# Editing a nanobody against a DUF402 domain

The site on this DUF402 domain-containing protein from a Chloroflexota bacterium mixes aromatic rings and a leucine- and proline-bearing loop with polar and charged side chains. A binder must cover the greasy surfaces without leaving nearby polar groups buried and unpaired. All structures and outcomes below came from a structure prediction model, and real binding may differ.

Target sequence: MYPIVRVQKLIPDGSVWQRYRAYRLPDVHGVARVYGPAGTRWWNPLGGWVTRTPGISLFHPGHPFVISCHGPDDDKRFYIDIVRASTVGGDLIEYLDLYLDVMIDSARSVSEKDEQHLHRLDAAEQAFVRRARDDVRARIAARDPLFDPGSEYFALPAEAKLLEAVPD

Starting nanobody: QVQLVESGGGLVQAGDSLRLSCAASGRTLKVLQAGWFRQAPGKERERVASIKIKENKPDYADSVKGRFTISRDNAKRTLYLQMNTLKPEDTAVYYCAAKYEWGHDYWGQGTQVTVSS

A model of the two together, with the target as the first chain:
């Protein structure tokens, strides 16, 4: 039995940008793990959308990033939000998205997006974002298990594979 | 990488029309859903219009149905929002957004629309 948790991405104006409900998996090395089966419904500024592939997201209040690994088994990809103020509660996980994102495609090519929105942050926050981005890139190059789809952080127990998406 | 750039905003009077454009540049990716949202000062973000690309099916917020039309030109990689019979309550910054694949959501810098009474 895996508890259901709400996940909310905020942006700096304090509003919720995205939200969804998914299953909390057992932590690995103190890192919270959330599993959304294919069919999980998300809400964003354009309304709702439904995932076509499963995903596992990793949360830790000390991380300046949130890591999501998604896709079919032969085409795993990563989406990494640069964040502040992550909180991991029993019912609710929240984090403040600071716009800049790092992506890893299935060929392990690394790219970034939304740099154009950094101007919405003050200079100190922009510097924080760039330092966190550099750390993420360094960890990817060093093959840190947090960014490896084969690591225990992304291990999905067999019984969890049978779960249907949380209805909303 | 992909960038979205809005244009066509401005100051108009109630009853006027405006057409917003959203041009995509950079790498061509498979768009799943595209649309417009807006935010007025002190208000929450509001979905305005969206289109699911595969189904070619538009969807509108109740507040704009019959007045606004979303359309696209794939050859120009451009999304449009035709806004007719504008009202002061339509005053907001309008943003375009596109959903490509899981985790690949893009949105533009926004364009201001101001409707005076």
């Amino acid at each position: 039995m895996y508890p259901i948790v709400r996940v909310q991405k905020l942006i700096p104006d304090g509003s919720v940008w995205q939200r969804y409900r998914a299953y909390r998996l057992p932590d690995v090395h103190g890192v919270a793990r959330v599993y959304g089966p294919a069919g999980t419904r998300w809400w964003n500024p354009l309304g709702g959308w439904v995932t076509r592939t499963p995903g596992i997201s990793l949360f830790h209040p000390g991380h300046p990033f949130v890591i999501s690994c998604h896709g079919p088994d032969d085409d795993k990809r990563f989406y990494i939000d640069i964040v502040r103020a992550s909180t991991v509660g029993g019912d609710l996980i929240e984090y403040l998205d600071l716009y800049l994102d790092v992506m890893i495609d299935s060929a392990r090519s690394v790219s970034e997006k939304d740099e154009q929105h950094l101007h919405r942050l003050d200079a100190a926050e922009q510097a924080f974002v760039r330092r966190a981005r550099d750390d993420v890139r360094a960890r990817i190059a060093a093959r840190d298990p947090l960014f490896d789809p084969g690591s225990e952080y992304f291990a999905l127990p067999a019984e969890a594979k049978l779960l249907e998406a949380v209805p909303d | 990488q992909v960038q979205l750039v809005e244009s066509g905003g401005g100051l108009v009077q109630a009853g006027d029309s405006l057409r917003l454009s959203c041009a995509a540049s950079g790498r061509t990716l498979k768009v799943l859903q595209a649309g417009w949202f807006r935010q007025a000062p002190g208000k929450e973000r509001e979905r305005v219009a969206s289109i699911k690309i595969k189904e070619n099916k538009p969807d509108y917020a109740d507040s704009v149905k019959g007045r606004f039309t979303i359309s696209r030109d794939n050859a120009k990689r451009t999304l449009y929002l035709q806004m007719n019979t504008l009202k002061p309550e339509d005053t907001a910054v309008y943003y375009c957004a596109a959903k490509y694949e899981w985790g690949h959501d893009y949105w533009g810098q926004g364009t201001q629309v101001t409707v005076s009474s």

Residues were numbered sequentially along each chain, not by an antibody scheme. Each candidate carried one edit and was compared with the current lead, initially the starting nanobody.

## CDR2 and the CDR3 loop

K52N, in the binder's CDR2, left the ranking essentially unchanged. Neither lysine nor asparagine made steady contact with the target, which probably explains the indifference. A backbone hydrogen bond from binder W102 to target H70 disappeared at no evident cost. The edit was not kept.

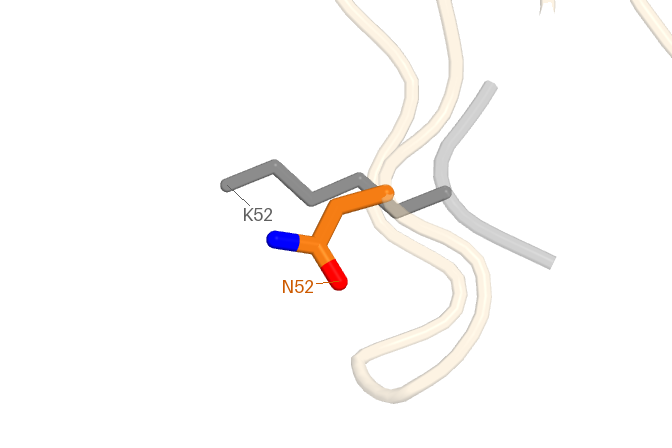
K52N, with no target residue close enough to draw; close-ups show the old side chain in gray, the new one in orange and target residues in blue. Each close-up shows one of several predicted models, with close polar atoms joined by dashes; the text follows the consensus of the predictions, so the two can differ.

D105F, in CDR3, came out far behind in the prediction. The aspartate had hydrogen-bonded to target K113 through its backbone, whereas the phenylalanine candidate could not be placed reliably. Since phenylalanine has the same backbone groups, that contact did not explain the result.

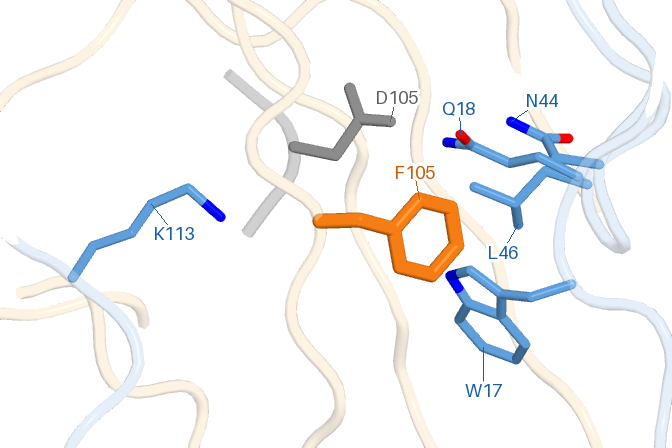
D105F with target W17, Q18, N44, L46 and K113.

With E101H, also in CDR3, computed binding fell steeply. The glutamate had formed a salt bridge with target R77, and the model found no dependable pose with histidine. A shorter, mostly neutral side chain was probably a poor partner for that arginine.

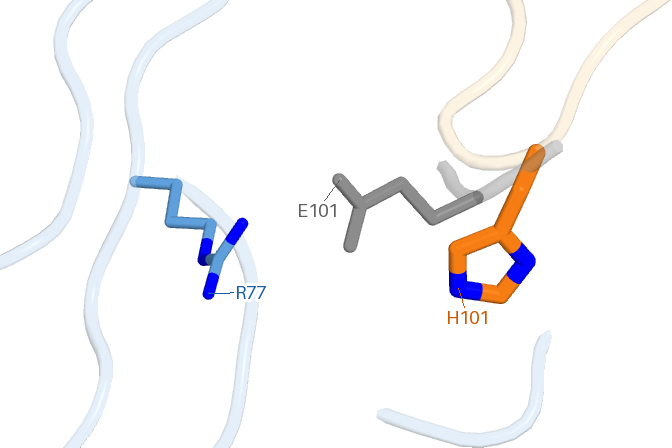
E101H with target R77.

The CDR3 edit W102Y underperformed badly in silico. The tryptophan had lain against target W42, W49, T51, S68 and H70, with a backbone hydrogen bond to H70. The tyrosine candidate had no reliable placement, suggesting that a single ring could not fill this pocket as the larger indole did.

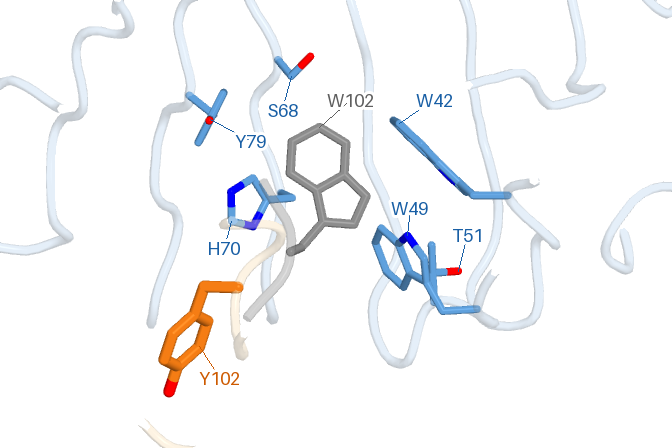
W102Y with target W42, W49, T51, S68, H70 and Y79.

D105N ranked far lower than the current lead. Asparagine kept roughly the aspartate's shape while removing its charge, yet the pose became uncertain. Position 105 appeared sensitive in this sequence, although its backbone bond to target K113 again offered no reason why.

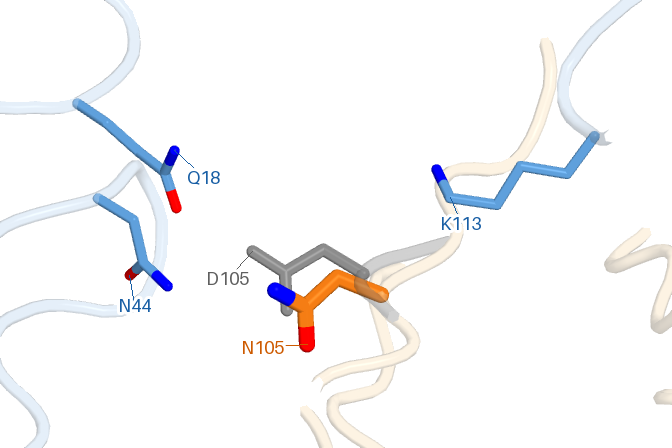
D105N, laid onto the earlier pose, with target Q18, N44 and K113.

E101K sent computed binding sharply down. It put a positive charge where glutamate had paired with target R77, and no convincing complex emerged. Together with the histidine result, this suggested a preference for an acid here. The starting nanobody remained the current lead.

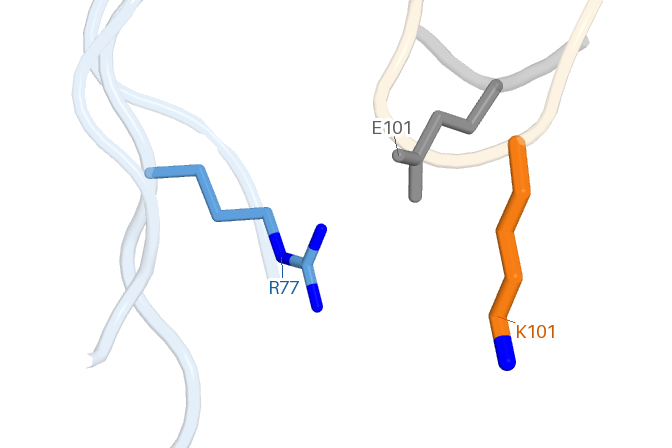
E101K, laid onto the earlier pose, with target R77.

## CDR1 and CDR3 around the target's N44–R52 stretch

K30R, in CDR1, came out ahead in the prediction. Both lysine and arginine sat near target R52, so the like-charge pairing persisted. The gains lay elsewhere: binder L32 settled against target W49 and R52, and binder W102 reached target Y20. Backbone hydrogen bonds from binder W102 to target H70 and from binder W107 to target Q116 were lost. The benefit may therefore have come indirectly, through better seating of the loops. This candidate became the current lead.

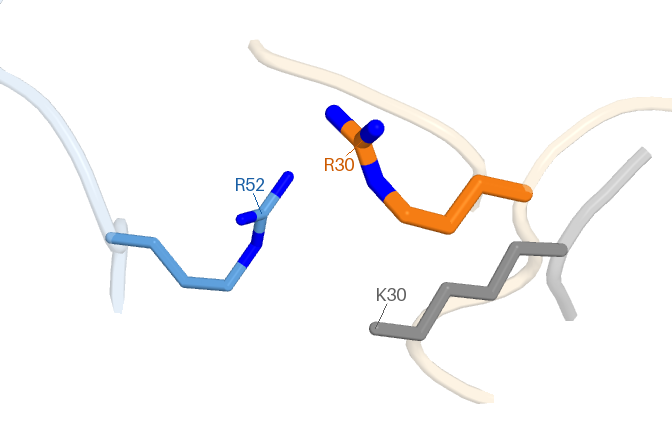
K30R with target R52.

The CDR3 edit H104W ranked much lower. Histidine had rested against target Y79 and M103, but the tryptophan candidate could not be positioned with confidence. The indole may have been too bulky for the space that suited the smaller ring.

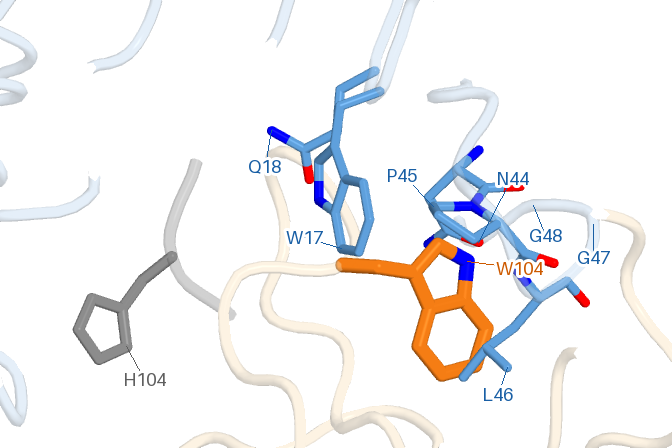
H104W, laid onto the earlier pose, with target W17, Q18 and the N44–G48 loop.

Q33A, in CDR1, underperformed by a wide margin in silico. The glutamine had packed against target L46 and hydrogen-bonded to N44 and the backbone of G48, while alanine only grazed L46. Binder L32 also left target R52, and binder R45 lost its bonds to target D13 and S15. Binder R27 and R45 ended up near the like charges of target R77 and R120, respectively. Removing the amide seemed to unsettle the wider interface.

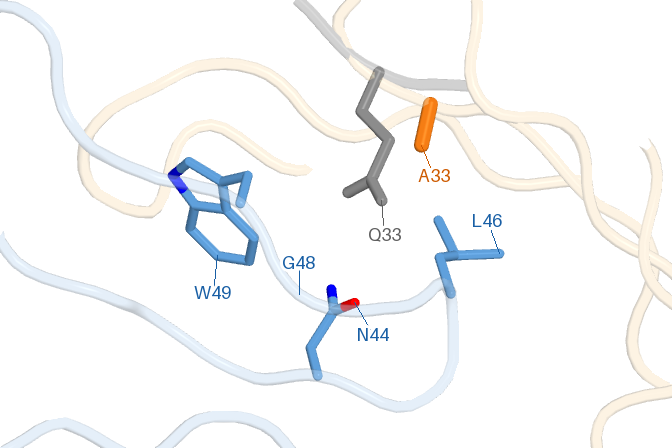
Q33A with target N44, L46, G48 and W49.

Computed binding dropped heavily with K99R, in CDR3. Lysine had hydrogen-bonded to target Q18 and lain against W49. Arginine kept W49, added L46, and bonded instead to N44 and the backbone of G47. Meanwhile, binder Q33 traded its bond to the target G48 backbone for one to L46, binder L32 left target R52, and binder R45 lost its salt bridge to target D13. The larger side chain plausibly gained its contacts by disturbing its neighbors.

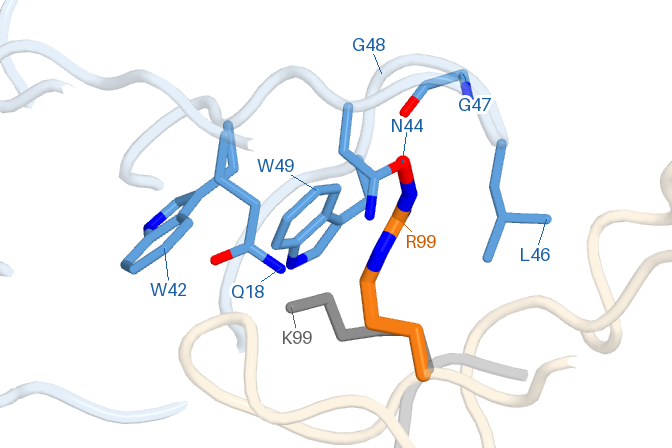
K99R with target Q18, W42, N44, L46, G47, G48 and W49.

G35I, at the end of CDR1, finished well behind in the prediction. Glycine had only brushed target L46, and isoleucine left the complex without a reliable pose. A branched side chain may have crowded the space that the target's loop occupied.

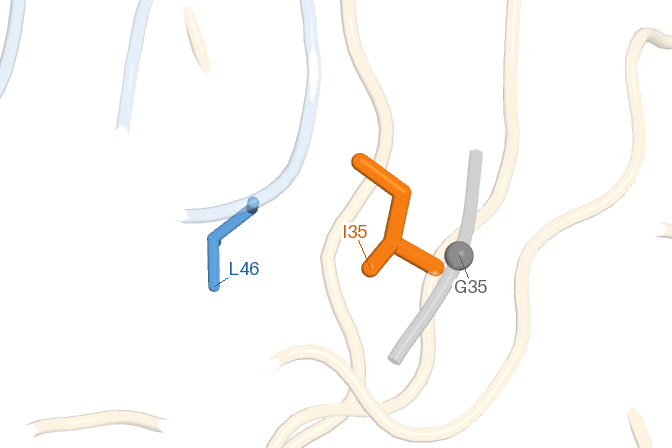
G35I with target L46.

Q33Y also ranked far lower. Tyrosine covered target L46, G47 and G48 and kept a hydrogen bond to the G48 backbone, but lacked glutamine's bond to N44. Binder E101 gained a salt bridge to target R52, while binder L32 lost that residue and binder R45 lost its bonds to target S15 and V16. As with alanine, the result suggested that glutamine's reach and amide suited this loop. The K30R design remained the current lead.

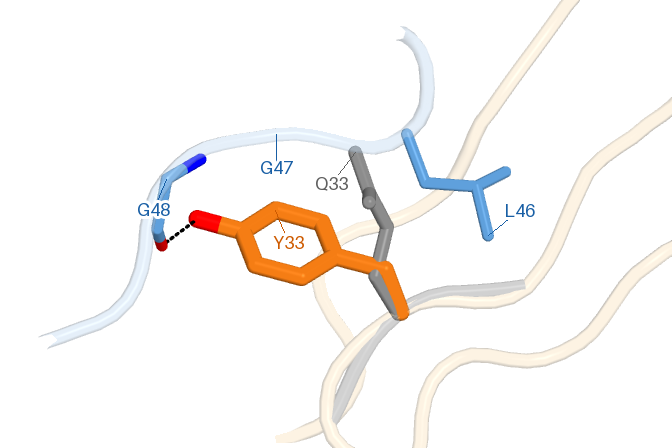
Q33Y, with the old binder laid onto the new pose, beside target L46, G47 and G48.

## CDR3 and the target's aromatic surfaces

W102S caused a large fall in computed binding. In the current lead, the tryptophan contacted target Y20, G36, W42, T51, G55 and H70 and hydrogen-bonded to the T53 backbone. Serine could replace little of that surface, and its pose was uncertain. Like the tyrosine result, this pointed to a pocket that favored the full indole.

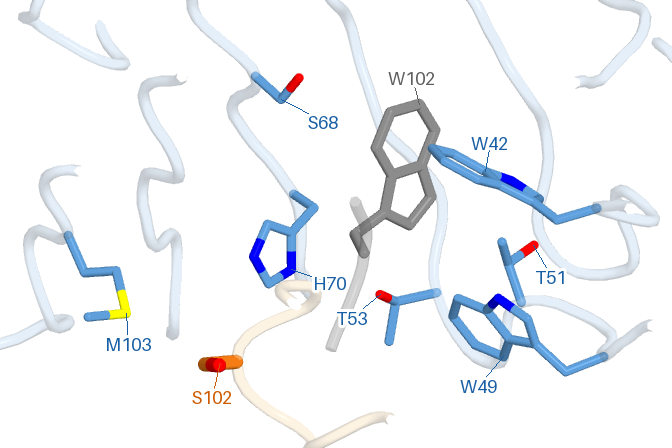
W102S, laid onto the earlier pose, with target W42, W49, T51, T53, S68, H70 and M103.

The neighboring edit G103Y underperformed severely in silico. Glycine had made backbone hydrogen bonds to target K9 and Y79, whereas the tyrosine candidate had no trustworthy placement. That close approach probably depended on glycine's small size or backbone flexibility.

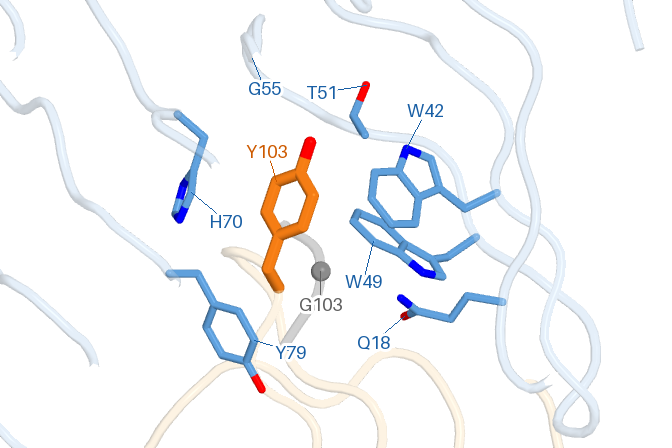
G103Y with target Q18, W42, W49, T51, G55, H70 and Y79.

With K99N, computed binding went up. Asparagine kept the contact with target W49 and exchanged lysine's hydrogen bond to Q18 for one to N44, while binder H104 gained contact with target H70. Arginine had also reached N44, so that bond alone could not account for the gain. A compact, neutral side chain more likely fitted without crowding its neighbors. The K30R/K99N design became the current lead.

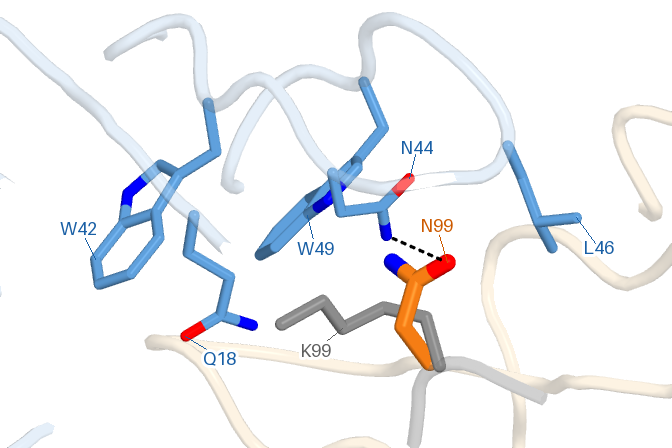
K99N with target Q18, W42, N44, L46 and W49.

D105F, now made on K30R/K99N, outperformed the current lead in silico and was kept. Here the aspartate had hydrogen-bonded to target W17 and Q18 but sat near the like charge of D114. Phenylalanine preserved the backbone bond to K113 and packed against W17, N44, P45 and L46. Binder Q33 regained its bond to target N44, although binder N99 lost its own, and binder R45 lost its salt bridge to target D13.

Removing a repulsion and covering a largely nonpolar patch probably outweighed the lost polar contacts. The same edit had fared far worse on the starting nanobody, so its value depended on K30R, K99N or both. The candidates did not distinguish among these possibilities.

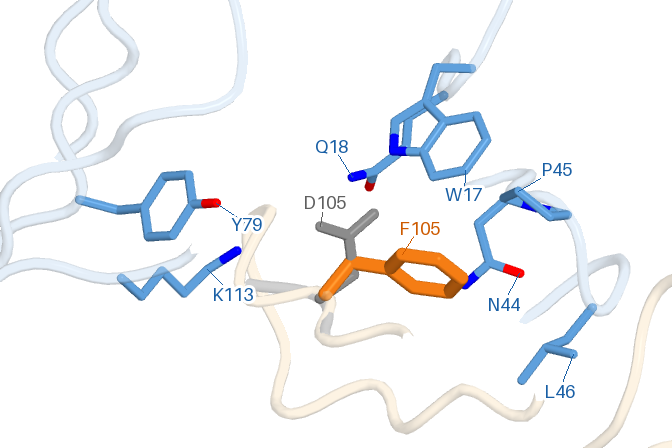
D105F with target W17, Q18, N44, P45, L46, Y79 and K113.

## The assembled interface

The best design overall, K30R/K99N/D105F, ranked far higher than the starting nanobody and had a confidently predicted interface.

Final sequence: QVQLVESGGGLVQAGDSLRLSCAASGRTLRVLQAGWFRQAPGKERERVASIKIKENKPDYADSVKGRFTISRDNAKRTLYLQMNTLKPEDTAVYYCAANYEWGHFYWGQGTQVTVSS

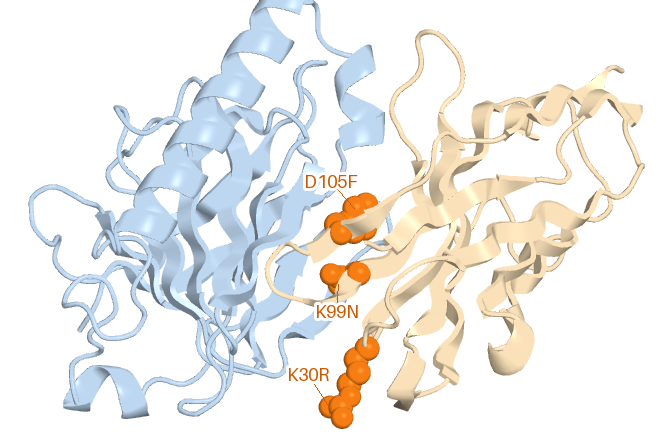
The final complex, with the target in pale blue, the binder in pale orange and the side chains that differ from the start as orange spheres.

The predictions favored a binder anchored by CDR3: tryptophan at 102 in the pocket by target W42, T51 and H70, glycine at 103 against target Y79, and a modest ring such as histidine at 104. Glutamate was preferred at 101, although it ended up bonded to target R52 and T53 rather than R77.

Around the target's N44–W49 stretch, they favored glutamine at binder position 33, glycine at 35 and a short, neutral asparagine at 99. Arginine was preferred to lysine at 30, apparently indirectly. Phenylalanine at 105 suited target W17, P45 and L46, but was favored only with R30 and N99 in place. Framework residues F37, R45 and W107 also covered target W17, though none was varied.

The changes to avoid, by these predictions, were shrinking binder W102, removing the acid at 101, replacing Q33 with alanine or tyrosine, and adding bulk at 35, 99, 103 or 104.